# Side-chain replacements in an antibody Fv against a phosphopantetheine-binding protein

The target is a phosphopantetheine-binding protein from Pseudomonadota.

Target sequence: MNTELAQILGDILSVDRPLDGSESLSILGLDSLSVIRLVVKIEEDLHIRFPEEALQASTFLTVDSLSAVVSDLVKDAGI

Starting Fv, numbered sequentially along each chain: VH: QVQLVQSGAEVKKPGASVKVSCKASGYNLTDYAMNWVRQAPGQGLEWMGLINPRLGIINYAQKLQGRVTMTTDTSTSTAYMELRSLRSDDTAVYYCARTDESGSFDYWGQGTLVTVSS VL: DIQMTQSPSSLSASVGDRVTITCKASQNIRNYLGWYQQKPGKAPKRLIYSASSLQSGVPSRFSGSGSGTEFTLTISNLQPEDFATYYCQQGDSSPITFGQGTKLEIK

Modelled complex:
Amino acid sequence: MNTELAQILGDILSVDRPLDGSESLSILGLDSLSVIRLVVKIEEDLHIRFPEEALQASTFLTVDSLSAVVSDLVKDAGI
Amino acid sequence: QVQLVQSGAEVKKPGASVKVSCKASGYNLTDYAMNWVRQAPGQGLEWMGLINPRLGIINYAQKLQGRVTMTTDTSTSTAYMELRSLRSDDTAVYYCARTDESGSFDYWGQGTLVTVSS
Amino acid sequence: DIQMTQSPSSLSASVGDRVTITCKASQNIRNYLGWYQQKPGKAPKRLIYSASSLQSGVPSRFSGSGSGTEFTLTISNLQPEDFATYYCQQGDSSPITFGQGTKLEIK
Repeated sequence: MNTELAQILGDILSVDRPLDGSESLSILGLDSLSVIRLVVKIEEDLHIRFPEEALQASTFLTVDSLSAVVSDLVKDAGI
Repeated sequence: QVQLVQSGAEVKKPGASVKVSCKASGYNLTDYAMNWVRQAPGQGLEWMGLINPRLGIINYAQKLQGRVTMTTDTSTSTAYMELRSLRSDDTAVYYCARTDESGSFDYWGQGTLVTVSS
Repeated sequence: DIQMTQSPSSLSASVGDRVTITCKASQNIRNYLGWYQQKPGKAPKRLIYSASSLQSGVPSRFSGSGSGTEFTLTISNLQPEDFATYYCQQGDSSPITFGQGTKLEIK
């Protein structure tokens, strides 16, 4: 998982431990307000933009699902 | 410059509906959540809900669930809030307000007075 | 839901005074706390975001502090235009909630 993404997730979710990839983001505390903050923070800090097709509910199910999408977007942006 | 301009004041009877508009300029409406906040005469601020069109997220205050609908029209850069089955205690000034990443509201509309009286 | 409790609910002060308004959250909201000023017939105006960050264009006599559950707004060298109602607001989690307001009146 991208180191910056791990920091962003820890900050947004108030988690002070390593996150397991299979953990549910909603059980970790992601809600309709914090998901907005999460997307904005990812886009600002990682210098990417989520395309519309990446902003599906399936993206935000687990740490792994989000990490995979973000990893692909970072690679495609050439950062 | 970011600007939020709301529709004009409305007078309604109990049981009617009202739809307040909020036209955004100076930014892409879909990039930020739009909130609706109301304030009854002489009272404090009450959050009604938010819509984030880009994320497909709509979240209503529990008290208003079933009576409120929030929508956007991206072609006109306008957000709407519709409140149905109006009661006299829905008399308030209704504000649209944009959320930034801090979770607070950086820009507010001028407010729309909705009066519900028989 | 996170309850936001402001104190005092009202106060009287003179031009030049230093005043402090407190806001308590019923649970930890980290720094997701905003402060607003509202004058009669006007929309609220953001003064402080992220608990302590001053909004651009707001005079430096306004300052915010605190984290977690206790927050303060301080207005130093009170000016005539500062007599208004002040609200705190948490943005940590849904539903978004406001304090009940503090009315600051000229003595």

All structures and outcomes here are computed predictions, and none has been confirmed by experiment.

## Design 1: H:N52S and L:S93E

On the heavy chain (H:), H:Asn52 rests against the target's Ile36. On the light chain (L:), L:Ser93 grazes the target's Asp31 and Leu33; target residues carry no prefix throughout. The design scores level with the starting Fv, which remains the running best. H:Ser52 still meets Ile36 and L:Glu93 only brushes Leu33, so neither seems to add much.

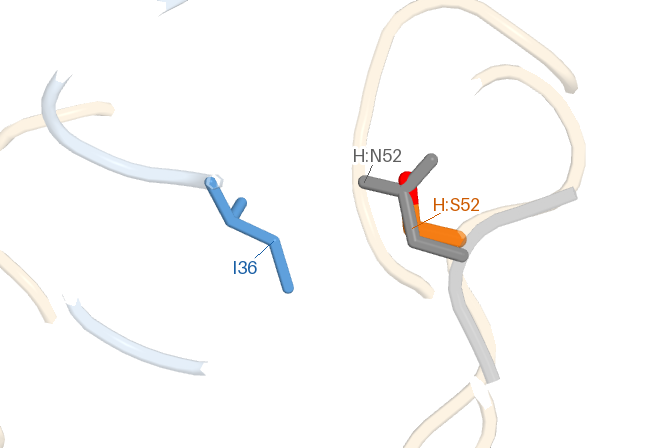
H:N52S beside Ile36, with the old side chain gray, the new one orange and target residues blue. In every panel, a dashed line is a polar contact in that particular model; the text counts only contacts that most of the models share.

## Design 2: H:N52F and L:S93K

The same two residues change, H:Asn52 on Ile36 and L:Ser93 at the edge of the interface. This pair outperforms the starting Fv in silico and becomes the running best. H:Phe52 keeps the Ile36 contact, while H:Tyr32 now reaches Val40 and hydrogen-bonds to Glu44. An aromatic ring plausibly suits this hydrophobic helix face better than an amide, though L:Lys93, which only skims Leu33, may contribute.

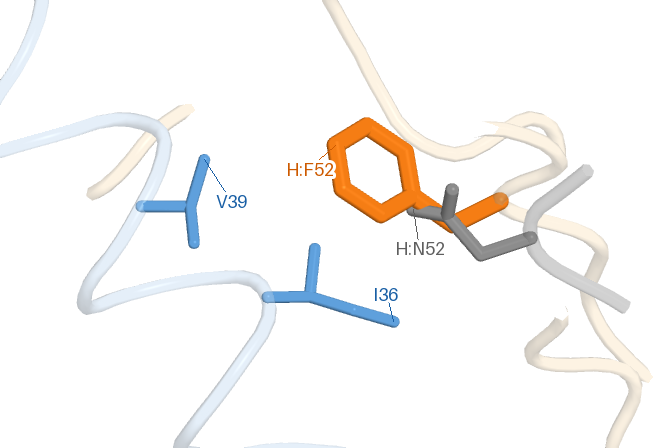
H:N52F with Ile36 and Val39.

## Design 3: H:D106K, L:G91A and L:I96R

H:Asp106 has no lasting contact with the target, L:Gly91 hydrogen-bonds to Arg37 through its backbone, and L:Ile96 lies against Leu33. The result falls far below the running best. No reliable binding arrangement is predicted, so there are no new contacts to inspect. Pressing the charge of L:Arg96 against Leu33 is a plausible cause, but the three replacements cannot be separated.

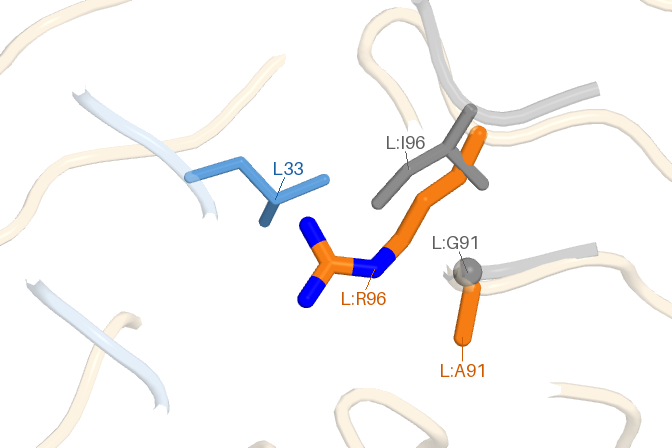
L:G91A and L:I96R with Leu33.

## Design 4: H:Y32L, H:F52L and H:I57E

H:Tyr32 contacts Val40 and Glu44, H:Phe52 covers Ile36, and H:Ile57 touches Ser32 and Ile36. In silico, the design underperforms the running best. H:Leu32 loses both of tyrosine's partners, H:Leu52 stays on Ile36, and H:Glu57 gains a hydrogen bond to Ser32 but leaves Ile36. The new bond probably cannot repay the lost hydrophobic cover and Glu44 bond.

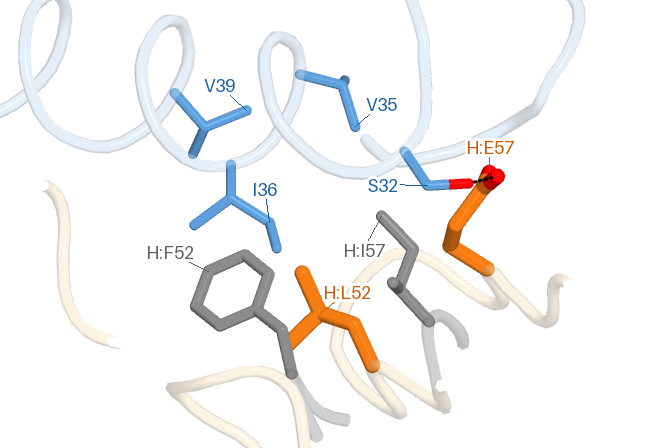
H:I57E and H:F52L with Ser32, Val35, Ile36 and Val39.

## Design 5: H:A33L, H:L55I and L:D92M

H:Ala33 touches Ile36, and L:Asp92 forms a salt bridge with Arg37. H:Leu55 nestles among the target's Val35, Val39, Leu55 and Phe60. The combination scores below the running best.

H:Leu33 keeps Ile36 and L:Met92 holds Arg37 by a backbone hydrogen bond, but H:Ile55 loses Val35 and Phe60. H:Tyr32 also lets go of Val40 and Glu44. Isoleucine branches closer to the backbone than leucine, which may fit this patch less well.

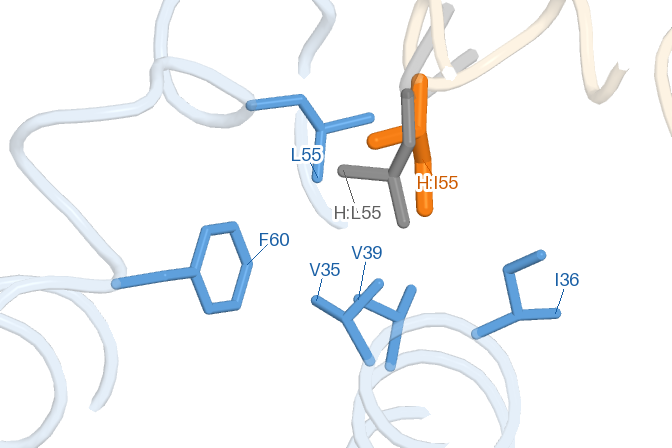
H:L55I with the target's Val35, Ile36, Val39, Leu55 and Phe60.

## Design 6: H:R54F and L:G91A

H:Arg54 forms a salt bridge with Glu43, hydrogen-bonds to the Phe50 backbone and touches the target's Leu55, although it sits near the similarly charged Arg49. L:Gly91 supplies its backbone bond to Arg37. This design underperforms the running best by a wide margin, and the modelled complex is too uncertain to read. Phenylalanine can make neither of arginine's polar interactions, a likely cost. However, L:G91A also appears in Design 3 and cannot be cleared.

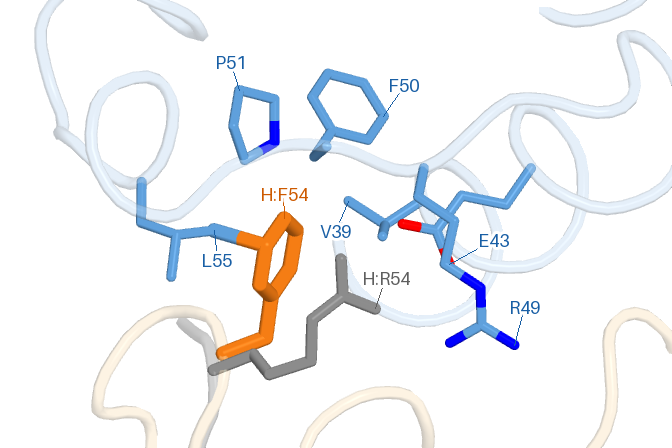
H:R54F with the target's Val39, Glu43, Arg49, Phe50 and Leu55.

## Design 7: H:N28T and L:S94A

Both residues are peripheral: H:Asn28 brushes Arg49, and L:Ser94 brushes Leu33. The design scores about the same as the running best and is not kept. H:Thr28 has no persistent partner, L:Ala94 settles against Leu33, and H:Leu55 slips off Phe60. These small gains and losses may cancel.

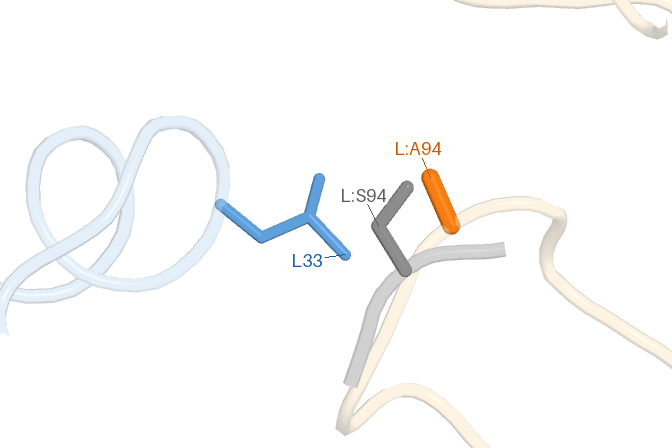
L:S94A beside Leu33.

## Design 8: H:L55W and L:S94V

H:Leu55 occupies the hydrophobic patch between Val35 and Phe60, while L:Ser94 hardly reaches Leu33. Together the replacements score below the running best. L:Val94 gains contact with the target's Asp31 and Leu33, but H:Trp55 misses Val35, and H:Tyr32 loses Val40 and Glu44. The bulky indole may shift the heavy chain, suggesting that shape matters here as well as hydrophobicity.

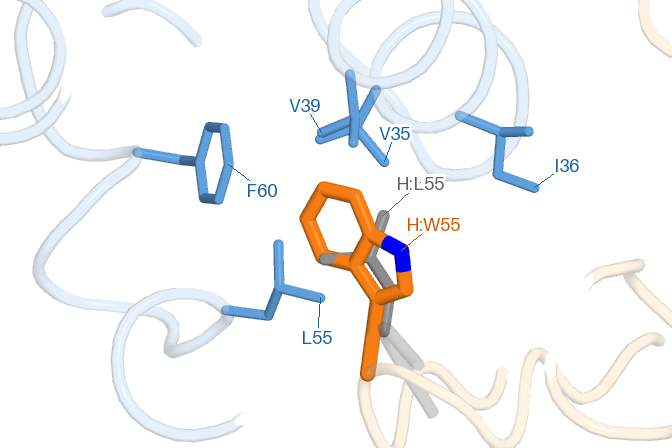
H:L55W with the target's Val35, Ile36, Val39, Leu55 and Phe60.

## Design 9: L:D92L and L:I96R

L:Asp92 pairs with Arg37, and L:Ile96 leans on Leu33. The design drops far below the running best, with no dependable placement on the target. It shares L:I96R with Design 3, which strengthens the suspicion that a charge is unwelcome beside Leu33. The part played by L:D92L cannot be read from this pair.

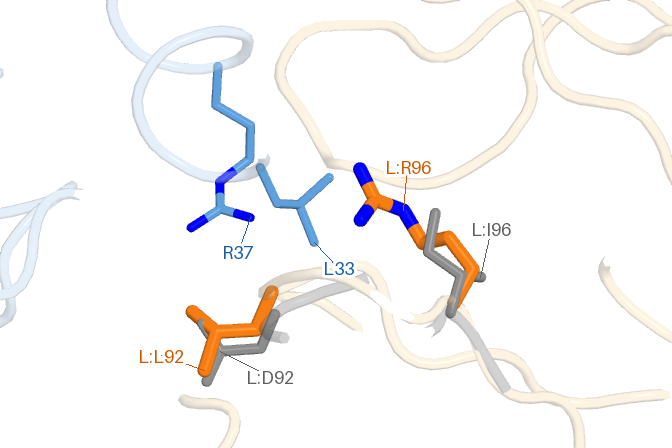
L:D92L and L:I96R with Leu33 and Arg37, the variant laid onto the earlier design's pose.

## Design 10: L:G91L and L:I96L

L:Gly91 meets Arg37 through its backbone, and L:Ile96 meets Leu33 through its side chain. In silico this design matches the running best, which stays in place. Both leucines preserve those contacts, although the L:Asp92 salt bridge disappears. Position 91 evidently has room for a side chain in this setting, and position 96 accepts another aliphatic residue.

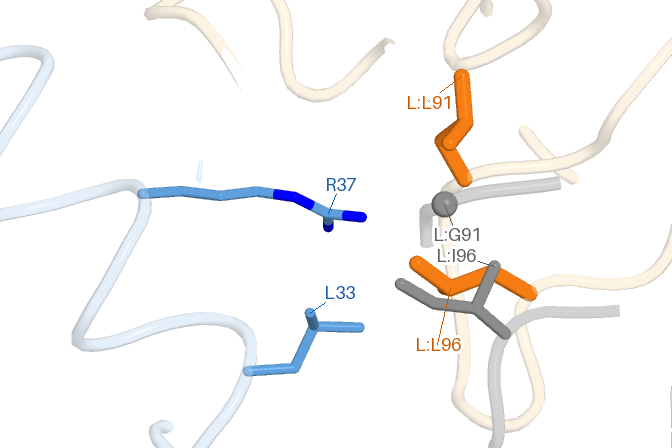
L:G91L and L:I96L with Leu33 and Arg37.

## Design 11: H:L50M, H:N59Y and L:G91F

H:Leu50 lightly touches Leu33 and Ile36, H:Asn59 hydrogen-bonds to Ser32, and L:Gly91 bonds to Arg37. The trio underperforms the running best in silico. H:Met50 sits more firmly on Leu33 and Ile36, and L:Phe91 keeps the backbone bond. H:Tyr59, however, loses the Ser32 bond, and H:Tyr32 loses its bond to Glu44. Those polar losses may outweigh the added packing.

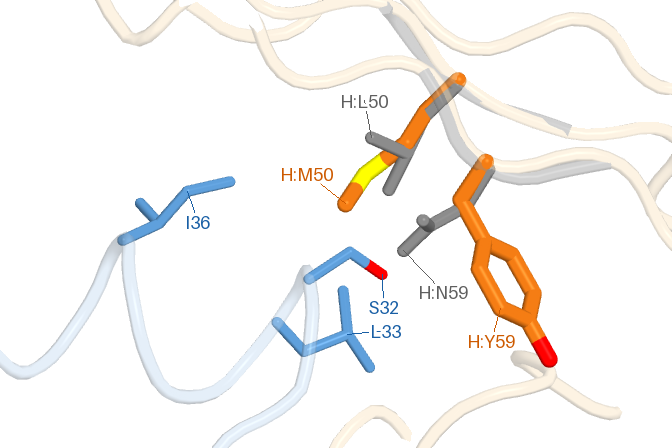
H:L50M and H:N59Y with Ser32, Leu33 and Ile36, the old binder laid onto the new pose.

## Design 12: H:L55R and L:G91R

H:Leu55 is surrounded by nonpolar target side chains, and L:Gly91 bonds to Arg37. With arginine at both positions, the design scores far below the running best and yields no trustworthy complex. Either could be responsible: one would put a charge into a hydrophobic patch, and the other would bring a positive charge toward Arg37.

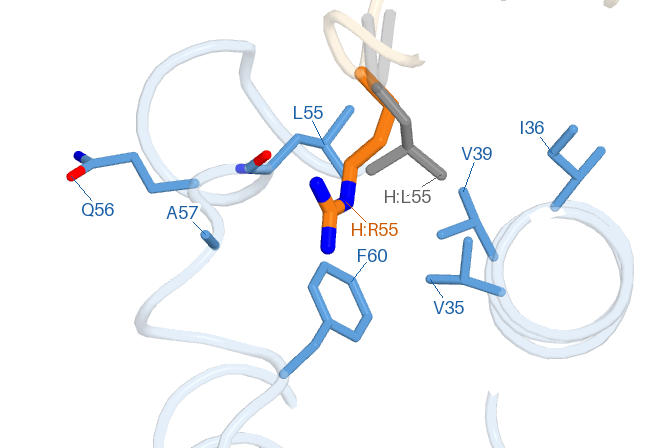
H:L55R with the target's Val35, Ile36, Val39, Leu55 and Phe60.

## Design 13: L:D92L and L:K93S

L:Asp92 makes the salt bridge to Arg37, while L:Lys93, here returned to the original serine, skims Leu33. The design outperforms the running best in silico, and both replacements are carried forward. L:Leu92 holds Arg37 through its backbone, L:Ser93 remains peripheral, and L:Arg30 no longer crowds the positive charge of Arg37.

That relief may help, though the contacts do not fully explain the gain. The salt bridge appears dispensable, and L:I96R becomes the likelier cause of the drop in Design 9.

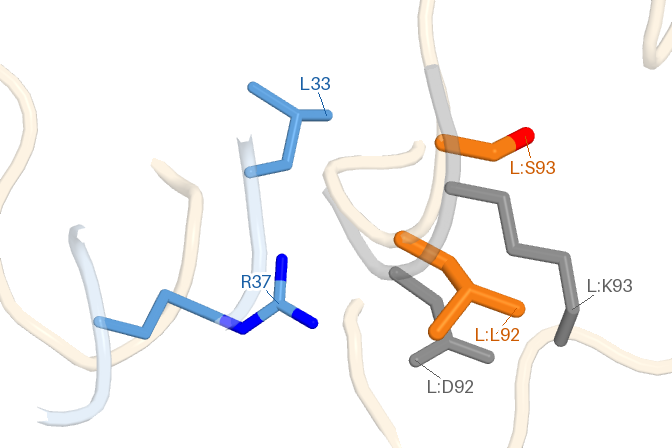
L:D92L and L:K93S with Leu33 and Arg37.

## Design 14: H:R54K, H:G103L and H:D106K

H:Arg54 engages Glu43, the Phe50 backbone and the target's Leu55, close to Arg49. H:Gly103 scarcely reaches Arg37, and H:Asp106 has no regular partner on the target. This design scores above the running best and takes its place, with all three replacements kept.

H:Lys54 retains the Glu43 salt bridge while giving up the Phe50 bond and the close approach to Arg49. H:Leu103 now lies against Leu33 and Arg37, H:Phe52 extends to Val39 and Val40, and H:Lys106 stays clear of the target. Added packing with the charge pair intact is a likely explanation, though no single replacement can take the credit.

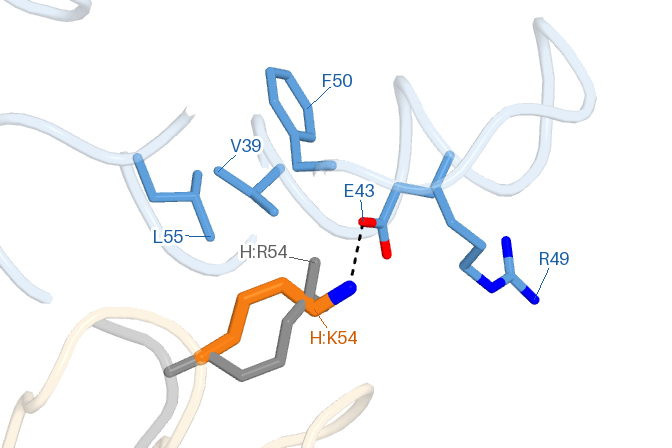
H:R54K with the target's Val39, Glu43, Arg49, Phe50 and Leu55.

## Design 15: H:L50I and L:L92M

H:Leu50 now rests on Ile36, and L:Leu92 makes only glancing contact with Leu33 and Arg37. The design scores on a par with the running best and is set aside. H:Ile50 trades Ile36 for Leu33, and L:Met92 remains as marginal as leucine. H:Leu55 gains Val39 while H:Phe52 loses Val40, so the packing seems merely redistributed.

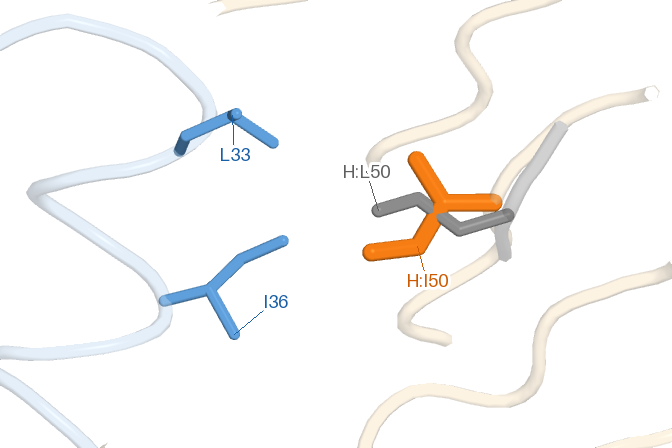
H:L50I with Leu33 and Ile36.

## Design 16: H:T99S and H:F105L

H:Thr99 and H:Phe105 belong to CDR-H3, the third heavy-chain binding loop, and neither touches the target consistently. The pair outperforms the running best in silico and is adopted. Neither new residue engages the target, and the only new feature is that H:Lys54 sits near Arg49. The contacts do not explain the gain; smaller side chains might let the loop settle differently.

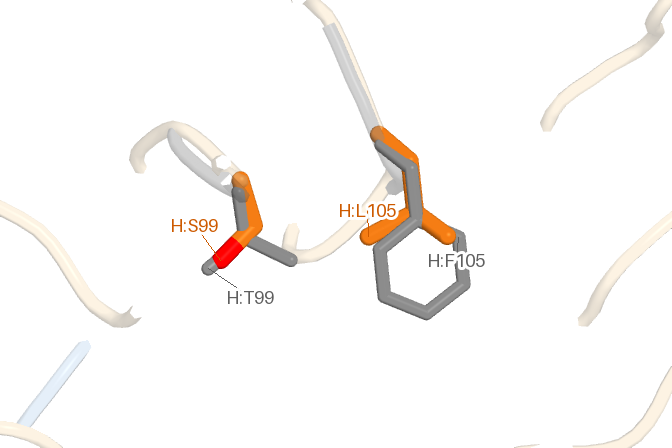
H:T99S and H:F105L, with no target residue near enough to be drawn.

## Design 17: H:F52L and H:L55T

H:Phe52 spans Ile36, Val39 and Val40, while H:Leu55 contacts the target's Val35, Leu55 and Phe60. The design scores below the running best and is not kept. H:Leu52 reaches only Ile36, and H:Thr55 just grazes the target's Val39 and Leu55. Both smaller residues leave hydrophobic surface uncovered, which probably outweighs a new hydrogen bond from H:Lys54 to the Phe50 backbone.

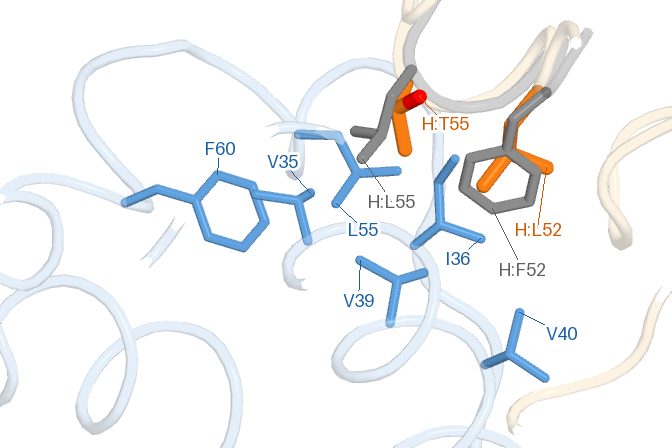
H:L55T and H:F52L with the target's Val35, Ile36, Val39, Val40, Leu55 and Phe60.

## The resulting Fv

Design 16 is the best overall, scoring far above the starting Fv with a confidently predicted interface. It carries H:N52F, H:R54K, H:T99S, H:G103L, H:F105L, H:D106K and L:D92L.

Final sequence: VH: QVQLVQSGAEVKKPGASVKVSCKASGYNLTDYAMNWVRQAPGQGLEWMGLIFPKLGIINYAQKLQGRVTMTTDTSTSTAYMELRSLRSDDTAVYYCARSDESLSLKYWGQGTLVTVSS VL: DIQMTQSPSSLSASVGDRVTITCKASQNIRNYLGWYQQKPGKAPKRLIYSASSLQSGVPSRFSGSGSGTEFTLTISNLQPEDFATYYCQQGLSSPITFGQGTKLEIK

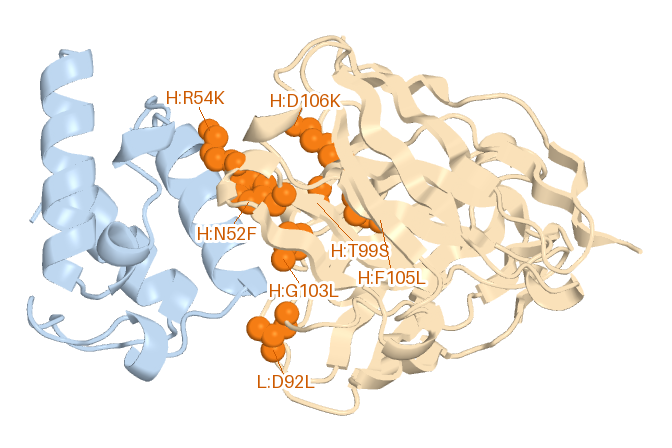
The whole final complex, with the target pale blue, the binder pale orange and side chains that differ from the start as orange spheres.

## What this target wants from a binder

The predictions favor well-fitted hydrophobic cover of the helix face from Leu33 to Val40. That means an aromatic ring at H:52 over Ile36, Val39 and Val40, and leucine at H:55 against the target's Val35, Leu55 and Phe60. Aliphatic residues at H:50 and H:57 add contact with Ile36, and leucine at H:103 reaches Leu33 and Arg37.

Around this core, the favored designs keep a positive residue at H:54 for Glu43, H:Asp31 for Arg49, H:Tyr32 for Val40 and Glu44, and H:Asn59 for Ser32. On the light chain, L:Arg30 engages Asp11 and Ile12. Arg37 is held by L:Tyr32 and the backbones of L:91 and L:92, with no need for an acidic side chain at L:92.

The predictions argue against arginine at L:96 beside Leu33, alanine or arginine at L:91, phenylalanine at H:54, and shrinking H:Phe52. Every design that replaces H:Leu55, whether with isoleucine, tryptophan, arginine or threonine, also scores lower. Because the replacements always come in combination, these preferences are inferences about individual positions.